Antibody Fv variants against a glyoxalase/fosfomycin resistance/dioxygenase domain-containing protein

The target is a glyoxalase/fosfomycin resistance/dioxygenase domain-containing protein from Bacilli.

Target sequence: MKILKSYTRVYVHHLNATLNRYQQLLSTTVESRFKYPQKGLELASIGNLLLISGNEDSLRPFRTTQITFLVDDLDEFVVFFKQHHFQIIHPYQHVPTGKNITVKDPEGFIAEYVQHV

Starting Fv, with the heavy chain (HC) and light chain (LC) each numbered sequentially: VH: QVELVQSGAEVKKPGESLKISCKGSGYNFASYLIGWVRQAPGKGLEWMGEIYPGDSEIEYSPSFQGQVTISADKSISTAYLQWSSLKASDTAMYYCARGHQSSTASDYWGQGTLVTVSS VL: DIALTQPASVSGSPGQSITISCTGTSSDVGGITFASWYQQHPGKAPKLMIYENSKRASGVSNRFSGSKSGNTASLTISGLQAEDEADYYCSSVSDDSDTPVFGGGTKLTVL

Predicted starting complex, target first:
């Protein structure tokens, strides 16, 4: 079980303008950007930020998630979560870019865990 | 094979209505964005808008908001572009294009529908 | 909002390399986030060549490469062939609307 990268989640309404500001502020370029039309969202990564864009109705189910962890083997993490009484917030699912789960630890920390394929 | 097939060329007069179509095959039509792009004769490409056929959510370019209607019927894997009252300035080639799942680019394009509106 | 400026035309001889530029202009931020490149032969639909600045679309020759430096995206075609003669469009995204914007296009002539 290894955490490969952590992303601070930033919820926005104006994705491209926000990306342009962070390209200048961080002196770097956008890393990834893709639409998730099933959820009414568009997502982008830059540096250690994950920008999540949509209208408020689309964002509301996700605003309580505080961080995204990129992991090496999500199935091992799921075994750990069951053994340690983590609460499932968004269920384990396969998506085109990989698989994810969102869990709440016993202290109330809500995090998404993502394995890329 | 992924394919987008558009309806045939149209010759219209100003003030007439028109609905053109784009039929997708070889993939799950409901799961991909379909955009519409205009190209006036001898000119460049202009993005007009897009629809997600899964829930019929539509986004328009500010330049085309209120000028056209985008729709889809996922039961027959078809997207539509519609005018209630054509103008001579609507003379152009119109393309439908499928959105790339992992980017903002359009990876497959229809063959185009030439719309001619005589003034 | 962003406008994408391309040269109206470029030319090269068979076997040469050429580069087509695409420069974003804006009053405030002036950035290209991701650039895409499309090839359009006369009377044909556009074909996606490059996305996310430098990724080749499926089935596109490795003679085509893309890059971005600051606010300028570039498409480079090496080993020019007669079939490369076409119009080339860059594309990026509007700050104001989060919708696609195209450059004015560049006509490539192979002499």
């Amino acid at each position: 079980m290894k955490i490969l990268k952590s992303y601070t989640r930033v919820y926005v309404h104006h994705l491209n303008a926000t990306l342009n500001r962070y390209q200048q502020l961080l002196s770097t370029t956008v890393e990834s950007r893709f639409k998730y039309p099933q959820k009414g969202l568009e997502l982008a990564s830059i540096g250690n930020l994950l920008l999540i864009s949509g209208n408020e109705d689309s964002l509301r189910p996700f605003r309580t998630t505080q961080i995204t962890f990129l992991v090496d083997d999500l199935d091992e993490f799921v075994v750990f979560f069951k053994q340690h009484h983590f609460q499932i917030i968004h269920p384990y699912q396969h998506v085109p870019t990989g698989k994810n789960i969102t869990v709440k630890d016993p202290e109330g920390f809500i995090a998404e865990y993502v394995q890329h394929v | 094979q992924v394919e987008l097939v558009q309806s045939g060329a149209e010759v219209k007069k100003p003030g007439e209505s028109l609905k053109i179509s784009c039929k997708g095959s070889g993939y799950n039509f409901a799961s991909y964005l379909i955009g519409w792009v205009r190209q006036a004769p001898g000119k460049g490409l202009e993005w007009m808008g897009e629809i997600y056929p899964g829930d019929s959510e539509i986004e328009y370019s500010p330049s085309f908001q209120g000028q056209v209607t985008i729709s889809a019927d996922k039961s027959i894997s078809t997207a539509y572009l519609q005018w209630s009252s054509l103008k001579a300035s609507d003379t152009a080639m119109y393309y439908c294009a499928r959105g790339h799942q992992s980017s903002t680019a359009s990876d497959y394009w229809g063959q185009g529908t030439l719309v001619t509106v005589s003034s | 909002d962003i406008a994408l400026t391309q040269p109206a035309s470029v030319s090269g001889s068979p076997g040469q390399s050429i580069t087509i530029s695409c420069t974003g202009t804006s009053s405030d931020v002036g950035g290209i986030t991701f650039a895409s490149w499309y090839q359009q032969h006369p009377g044909k639909a556009p074909k996606l060549m490059i996305y996310e600045n430098s990724k080749r679309a499926s089935g596109v020759s490795n003679r085509f490469s893309g890059s971005k430096s600051g606010n300028t995206a570039s498409l480079t075609i090496s080993g020019l062939q007669a079939e490369d003669e076409a119009d080339y469009y860059c594309s990026s995204v509007s700050d104001d609307s989060d919708t696609p914007v195209f450059g004015g296009g560049t006509k490539l002539t192979v002499l």

All structures and binding outcomes here come from prediction, and none has been measured.

Looking at LC T33L+F34Y, the predicted binding verdict is strongly unfavorable. In the starting design, LC T33 hydrogen-bonds to target N16 and R33 and rests against N16 and L19, while LC F34 lies on target V30, S32 and R33. Leucine has no hydroxyl for those bonds, and tyrosine adds one where space may be short. The variant cannot be placed reliably on the target, so either could be responsible. The starting design remains the current lead.

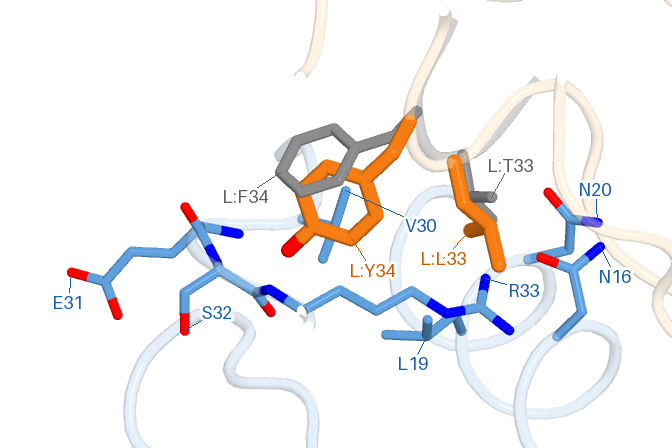
LC T33L+F34Y overlaid on the earlier pose, with old side chains in gray, new ones in orange, and target residues including N16, L19, V30 and R33 in blue. Each close-up shows one of several predicted models, with close polar atoms joined by dashes; the text goes by what most predictions agree on, which may be fewer bonds.

After LC F34W+D95E, the predicted affinity for the target is much lower. Tryptophan puts a larger ring where LC F34 meets target V30, S32 and R33. Glutamate lengthens LC D95, which hydrogen-bonds to N16 and N20 on a target helix and touches A17. Both mutations keep the chemical class but add size, which suggests a tight fit at one or both sites, though no dependable complex emerges to show it.

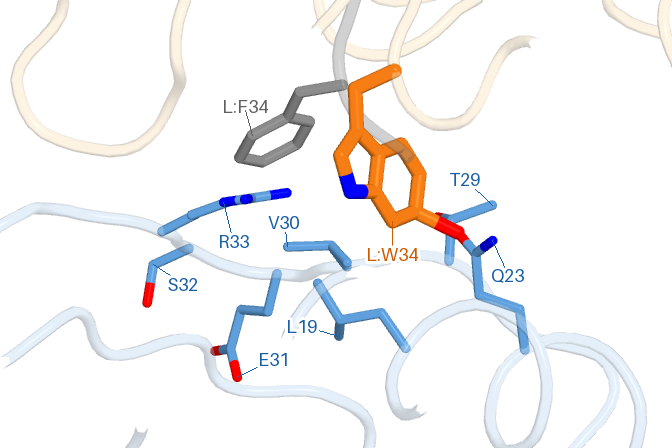
LC F34W beside target V30, S32 and R33.

HC L33I with LC V29G+D98I is annotated as strongly affinity-reducing in the prediction. In the current lead, HC L33 contacts target K35 and P37, and LC V29 contacts target N20 and Q24. LC D98 forms a salt bridge with target R33 and hydrogen-bonds to the backbone of target L15 and N16. Isoleucine would relieve the like-charge approach to target E42, but it can make none of these polar bonds. That is a plausible cost, although the variant's binding mode is unresolved and the other mutations may contribute.

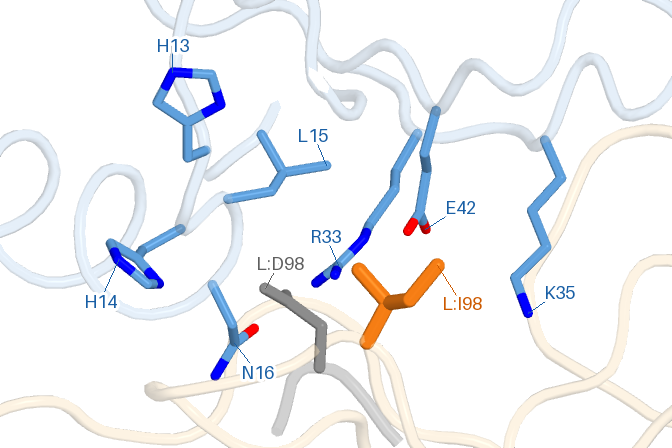
LC D98I overlaid on the earlier pose, near target L15, N16, R33 and E42.

Following HC Y52G+S102F, the modelled complex shows improved binding. HC S102 only grazes target R33 and F34, whereas phenylalanine packs against target F34, P96 and T97, a patch whose rings suit an aromatic partner. Glycine at HC 52 gives up the tyrosine's contacts with target P37 and Q38. Around it, HC P53 and E57 now reach target P37, HC Q101 pairs backbone to backbone with target K35, and HC L33 loses touch with K35. The gain could come from the new ring, the rearrangement or both. This variant becomes the current lead.

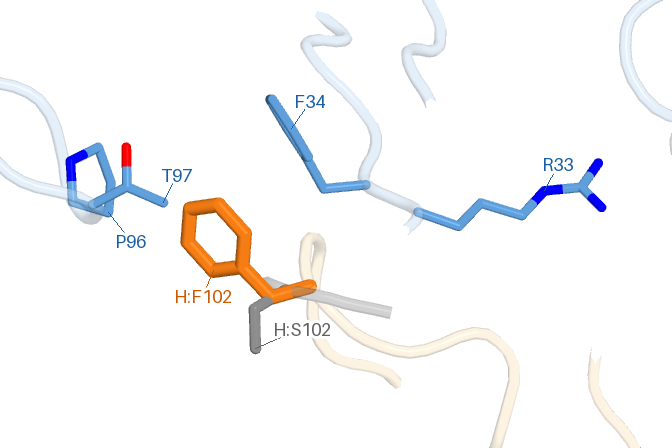
HC S102F with target R33, F34, P96 and T97.

Against the current lead, the LC V29I+S94R variant is predicted to bind far more weakly. In the lead, LC V29 rests on target R21 and LC S94 just brushes target N16. Arginine brings a long, charged side chain next to the CDR-L3 residues that hold N16, and isoleucine adds bulk in CDR-L1. Crowding is possible, but the model gives no trustworthy placement from which to judge.

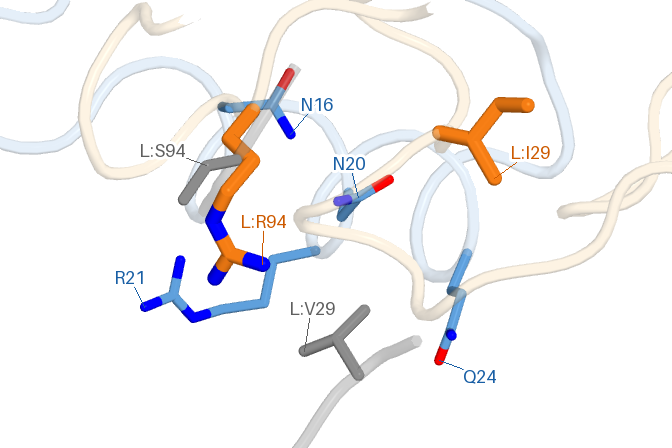
LC V29I+S94R overlaid on the earlier pose, with target N16, N20, R21 and Q24.

Following HC Q101I with LC V29Y+S94L, the complex is predicted to be much less stable. HC Q101 hydrogen-bonds to the target K35 backbone and lies against target K35 and P96. Isoleucine could keep a main-chain bond but lacks the side-chain amide. The LC mutations again enlarge the residues facing target R21 and N16. With the new contacts undetermined, lost hydrogen bonding cannot be separated from excess bulk.

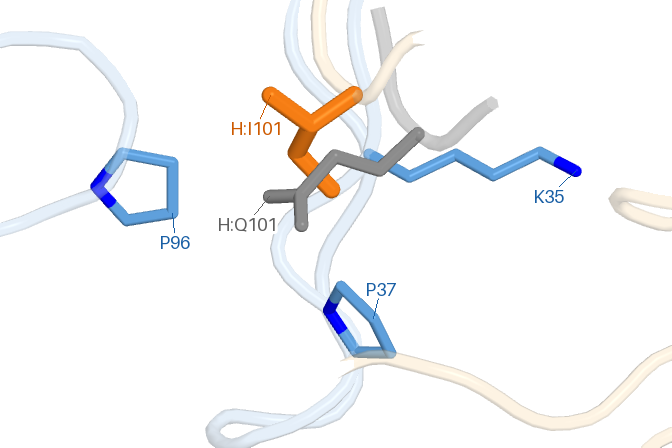
HC Q101I with target K35, P37 and P96.

Looking at LC G31A+D98N, the computed verdict on binding is strongly unfavorable. LC G31 lightly contacts target N20, and even a methyl group could disturb a loop that relies on glycine's flexibility. Asparagine keeps the shape of LC D98 but removes the charge that pairs with target R33. The result fits a need for that charge, although the variant has no well-defined position on the target and D98N is not tested alone.

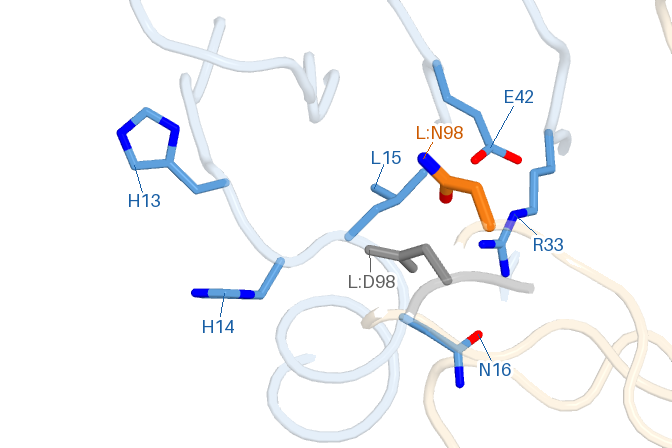
LC D98N overlaid on the earlier pose, near target L15, N16, R33 and E42.

After HC Q101R+F102M with LC T33V, the expected affinity is much lower. Valine is about the size of LC T33 and might still touch target L19, but its side chain cannot hydrogen-bond to target N16. Arginine at HC 101 places a positive charge near target K35, and methionine at HC 102 removes the ring lying on target F34, P96 and T97. Any of these could matter, and the modelled complex is too uncertain to decide.

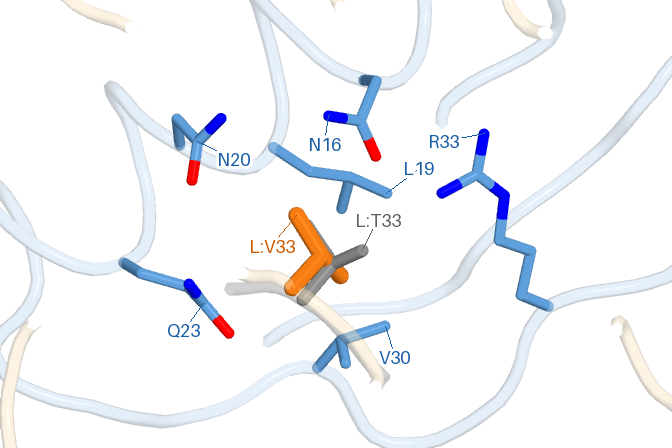
LC T33V among target N16, L19, N20 and V30.

The computed annotation for HC P53G+F102L with LC D95Y is strongly affinity-reducing. HC P53 sits against target P37, and glycine both removes that surface and is likely to loosen the loop. Leucine at HC 102 offers less flat surface to target F34 and P96. Tyrosine replaces the compact LC D95, which hydrogen-bonds to target N16, N20 and the A17 backbone, with a ring unlikely to reproduce that geometry. No reliable arrangement is found for the variant.

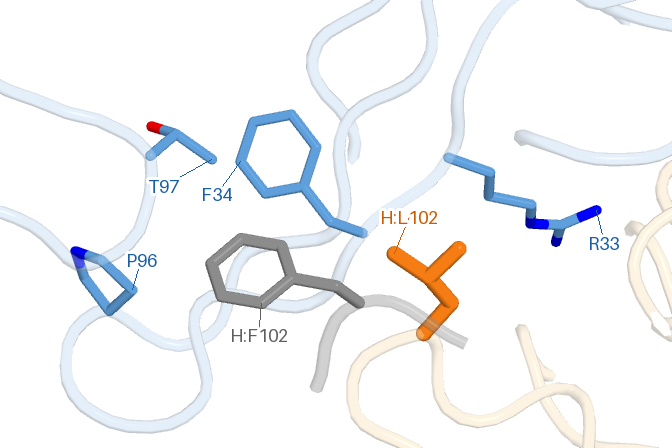
HC F102L overlaid on the earlier pose, with target R33, F34, P96 and T97.

Following HC E59I with LC D95A, the prediction shows severely impaired binding. Each mutation takes a carboxylate away from its partners: HC E59 forms a salt bridge with target K35, and LC D95 bonds to the target helix at N16, A17 and N20. The variant does not dock convincingly. Since alanine is small, any cost at LC 95 here more likely reflects lost hydrogen bonds than crowding.

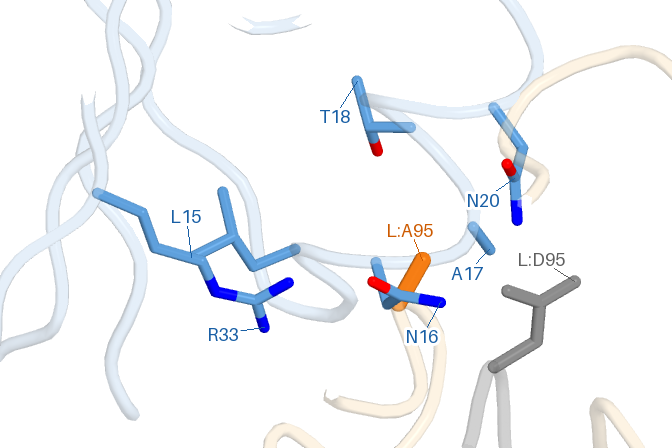
LC D95A facing target N16, A17 and N20.

Compared with the current lead, the variant carrying HC G52Y with LC F34L is predicted to bind more tightly. The restored HC Y52 packs against target P37 and Q38 and hydrogen-bonds to Q38. LC L34 covers target V30, S32 and R33 as phenylalanine does, while its neighbor LC T33 gains contact with target N20 and V30, perhaps because the smaller leucine lets the loop settle closer. HC L33 regains target K35, whereas HC P53 and E57 leave target P37 and HC Q101 loses its backbone pairing with K35. Neither mutation can be credited alone, and both carry forward with HC F102 in the new current lead.

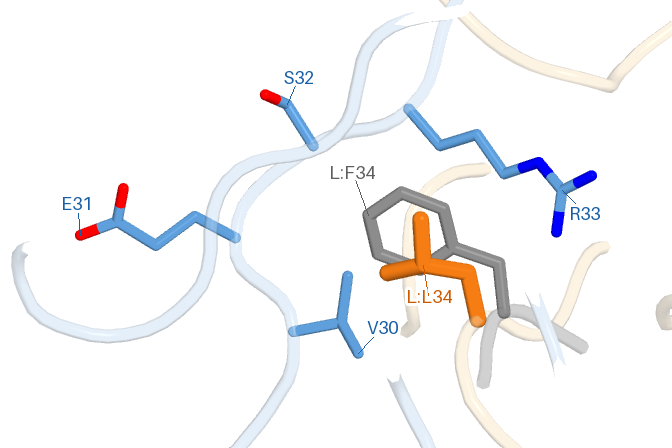
LC F34L against target V30, E31, S32 and R33.

Following LC V29N+S97T, the modelled complex is about equally stable. LC V29 rests on target N20 and makes a backbone hydrogen bond to target Q24, whereas asparagine only skims N20. LC 97 has no lasting target contact as either serine or threonine, and HC Q101 slips off target P96. These lost contacts appear to count for little. The current lead is kept without either mutation.

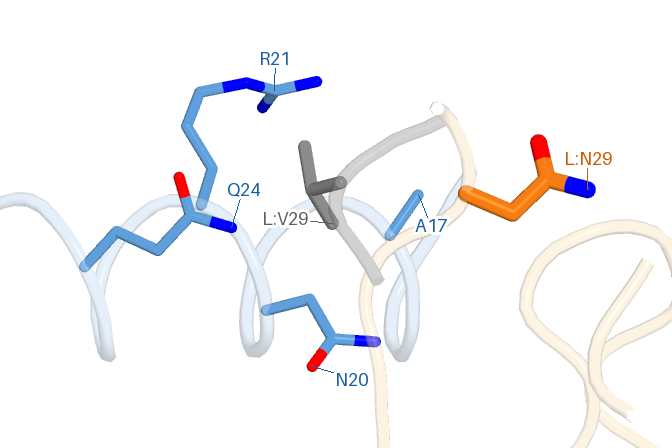
LC V29N near target A17, N20, R21 and Q24.

Looking at HC D55P with LC G30K+D95E, the predicted verdict is strongly unfavorable. HC D55 is only marginally in contact with target P37, as is LC G30 with target N20 and Q24, but adding a proline or replacing a glycine can reshape a loop. Glutamate at LC 95 may also overshoot the aspartate's hydrogen bonds to target N16 and N20. The variant's placement is too doubtful to confirm either idea.

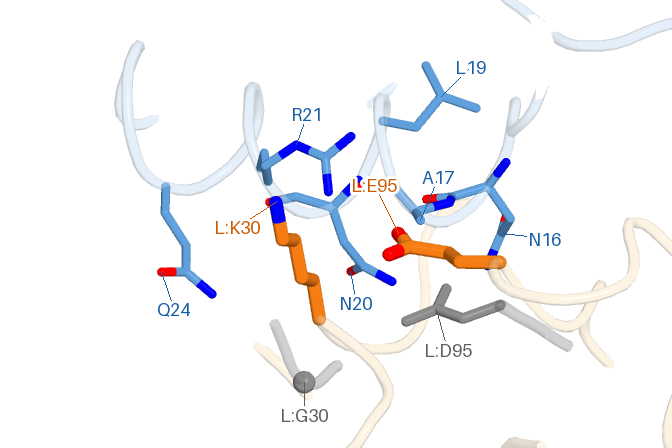
LC G30K+D95E overlaid on the earlier pose, with target N16, A17, N20 and Q24.

After HC Y52N+D55E with LC G30I, the computed affinity is much lower. Asparagine at HC 52 scarcely reaches target P37, so the tyrosine's packing on P37 and Q38 and its hydrogen bond to Q38 are gone. HC E55 stays at the fringe of target P37 and Q38, and LC I30 at the fringe of target N20. LC V93 gains contact with target R33, which does not make up the difference. Losing the tyrosine is the most visible explanation, but an earlier lead manages with glycine there, so the other mutations may share the cost.

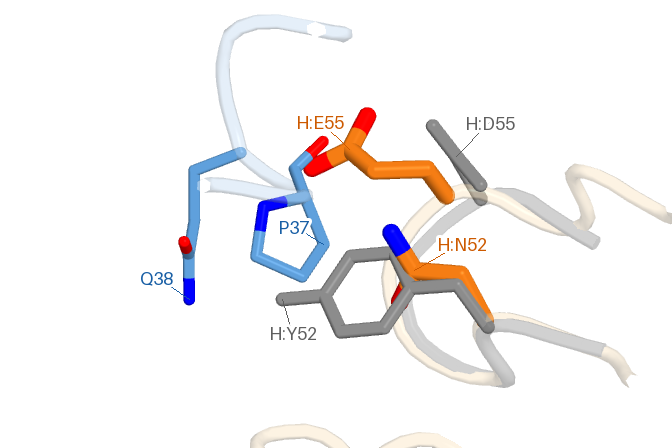
HC Y52N+D55E beside target P37 and Q38.

LC G31D+L34N+D98E is annotated as strongly affinity-reducing in the model. In the lead, the LC G31 backbone hydrogen-bonds to target N20, and aspartate may strain that turn. Asparagine at LC 34 puts a polar amide where leucine covers target V30, S32 and R33. Glutamate keeps the charge of LC D98, but its extra length may not suit bonding to both target R33 and the L15 and N16 backbone. No credible bound structure is available to separate these effects.

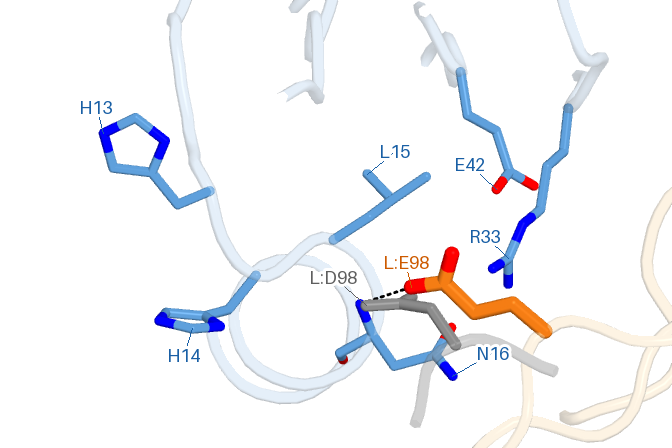
LC D98E near target L15, N16, R33 and E42.

Following HC F102S with LC V29N+V93I, the complex shows improved predicted binding. LC I93 keeps valine's backbone hydrogen bond and packing with target N16 and also reaches target R33, plausibly through its extra carbon. LC N29 retains the backbone bond to target Q24 but not the packing on N20. Serine at HC 102 gives up target P96 and T97 and only grazes R33, so the phenylalanine is dispensable in this setting. V93I is a reasonable source of the gain, though no variant isolates it. This variant becomes the current lead.

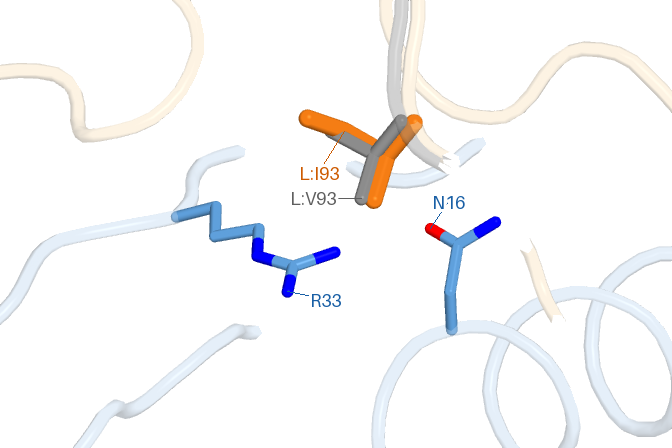
LC V93I with target N16 and R33.

That lead is the best design overall and is predicted to bind far better than the start. With HC 52 and 102 back at their starting residues, it differs only by LC V29N+F34L+V93I, and its interface is modelled with confidence.

Final sequence: VH: QVELVQSGAEVKKPGESLKISCKGSGYNFASYLIGWVRQAPGKGLEWMGEIYPGDSEIEYSPSFQGQVTISADKSISTAYLQWSSLKASDTAMYYCARGHQSSTASDYWGQGTLVTVSS VL: DIALTQPASVSGSPGQSITISCTGTSSDNGGITLASWYQQHPGKAPKLMIYENSKRASGVSNRFSGSKSGNTASLTISGLQAEDEADYYCSSISDDSDTPVFGGGTKLTVL

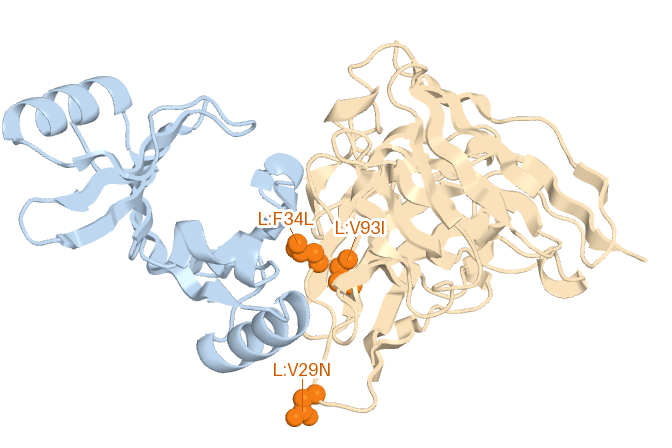
The final complex, with the target in pale blue, the binder in pale orange and the side chains that differ from the start as orange spheres.

The predictions favor a binder that holds the target helix around N16 to Q24 with short polar side chains and backbone hydrogen bonds. LC T33 and D95 bond to target N16, D95 also bonds to N20, and LC D98 links target R33 with the L15 and N16 backbone. The backbones of LC N29, G31 and I32 meet target Q24, N20 and Q23, and framework LC K68 bonds to target Q23 and T29. Against target V30 to R33, the favored side chains are medium-sized and aliphatic, with leucine at LC 34 and isoleucine at LC 93. Further along, HC S103 pairs with the target R33 backbone, the acidic HC E50 and E59 form salt bridges with target K35, and the aromatic HC Y52 covers target P37 and Q38.

There is some latitude at LC 29 (valine or asparagine), LC 97 (serine or threonine) and HC 102 (serine or phenylalanine). The predictions disfavor variants that lengthen or neutralize LC D95 or D98, remove the LC T33 hydroxyl, put a larger aromatic or an amide at LC 34, replace the glycines at LC 30 and 31, or add bulk at LC 94. Each of these changes appears only alongside other mutations, so they are patterns to avoid rather than individually established effects.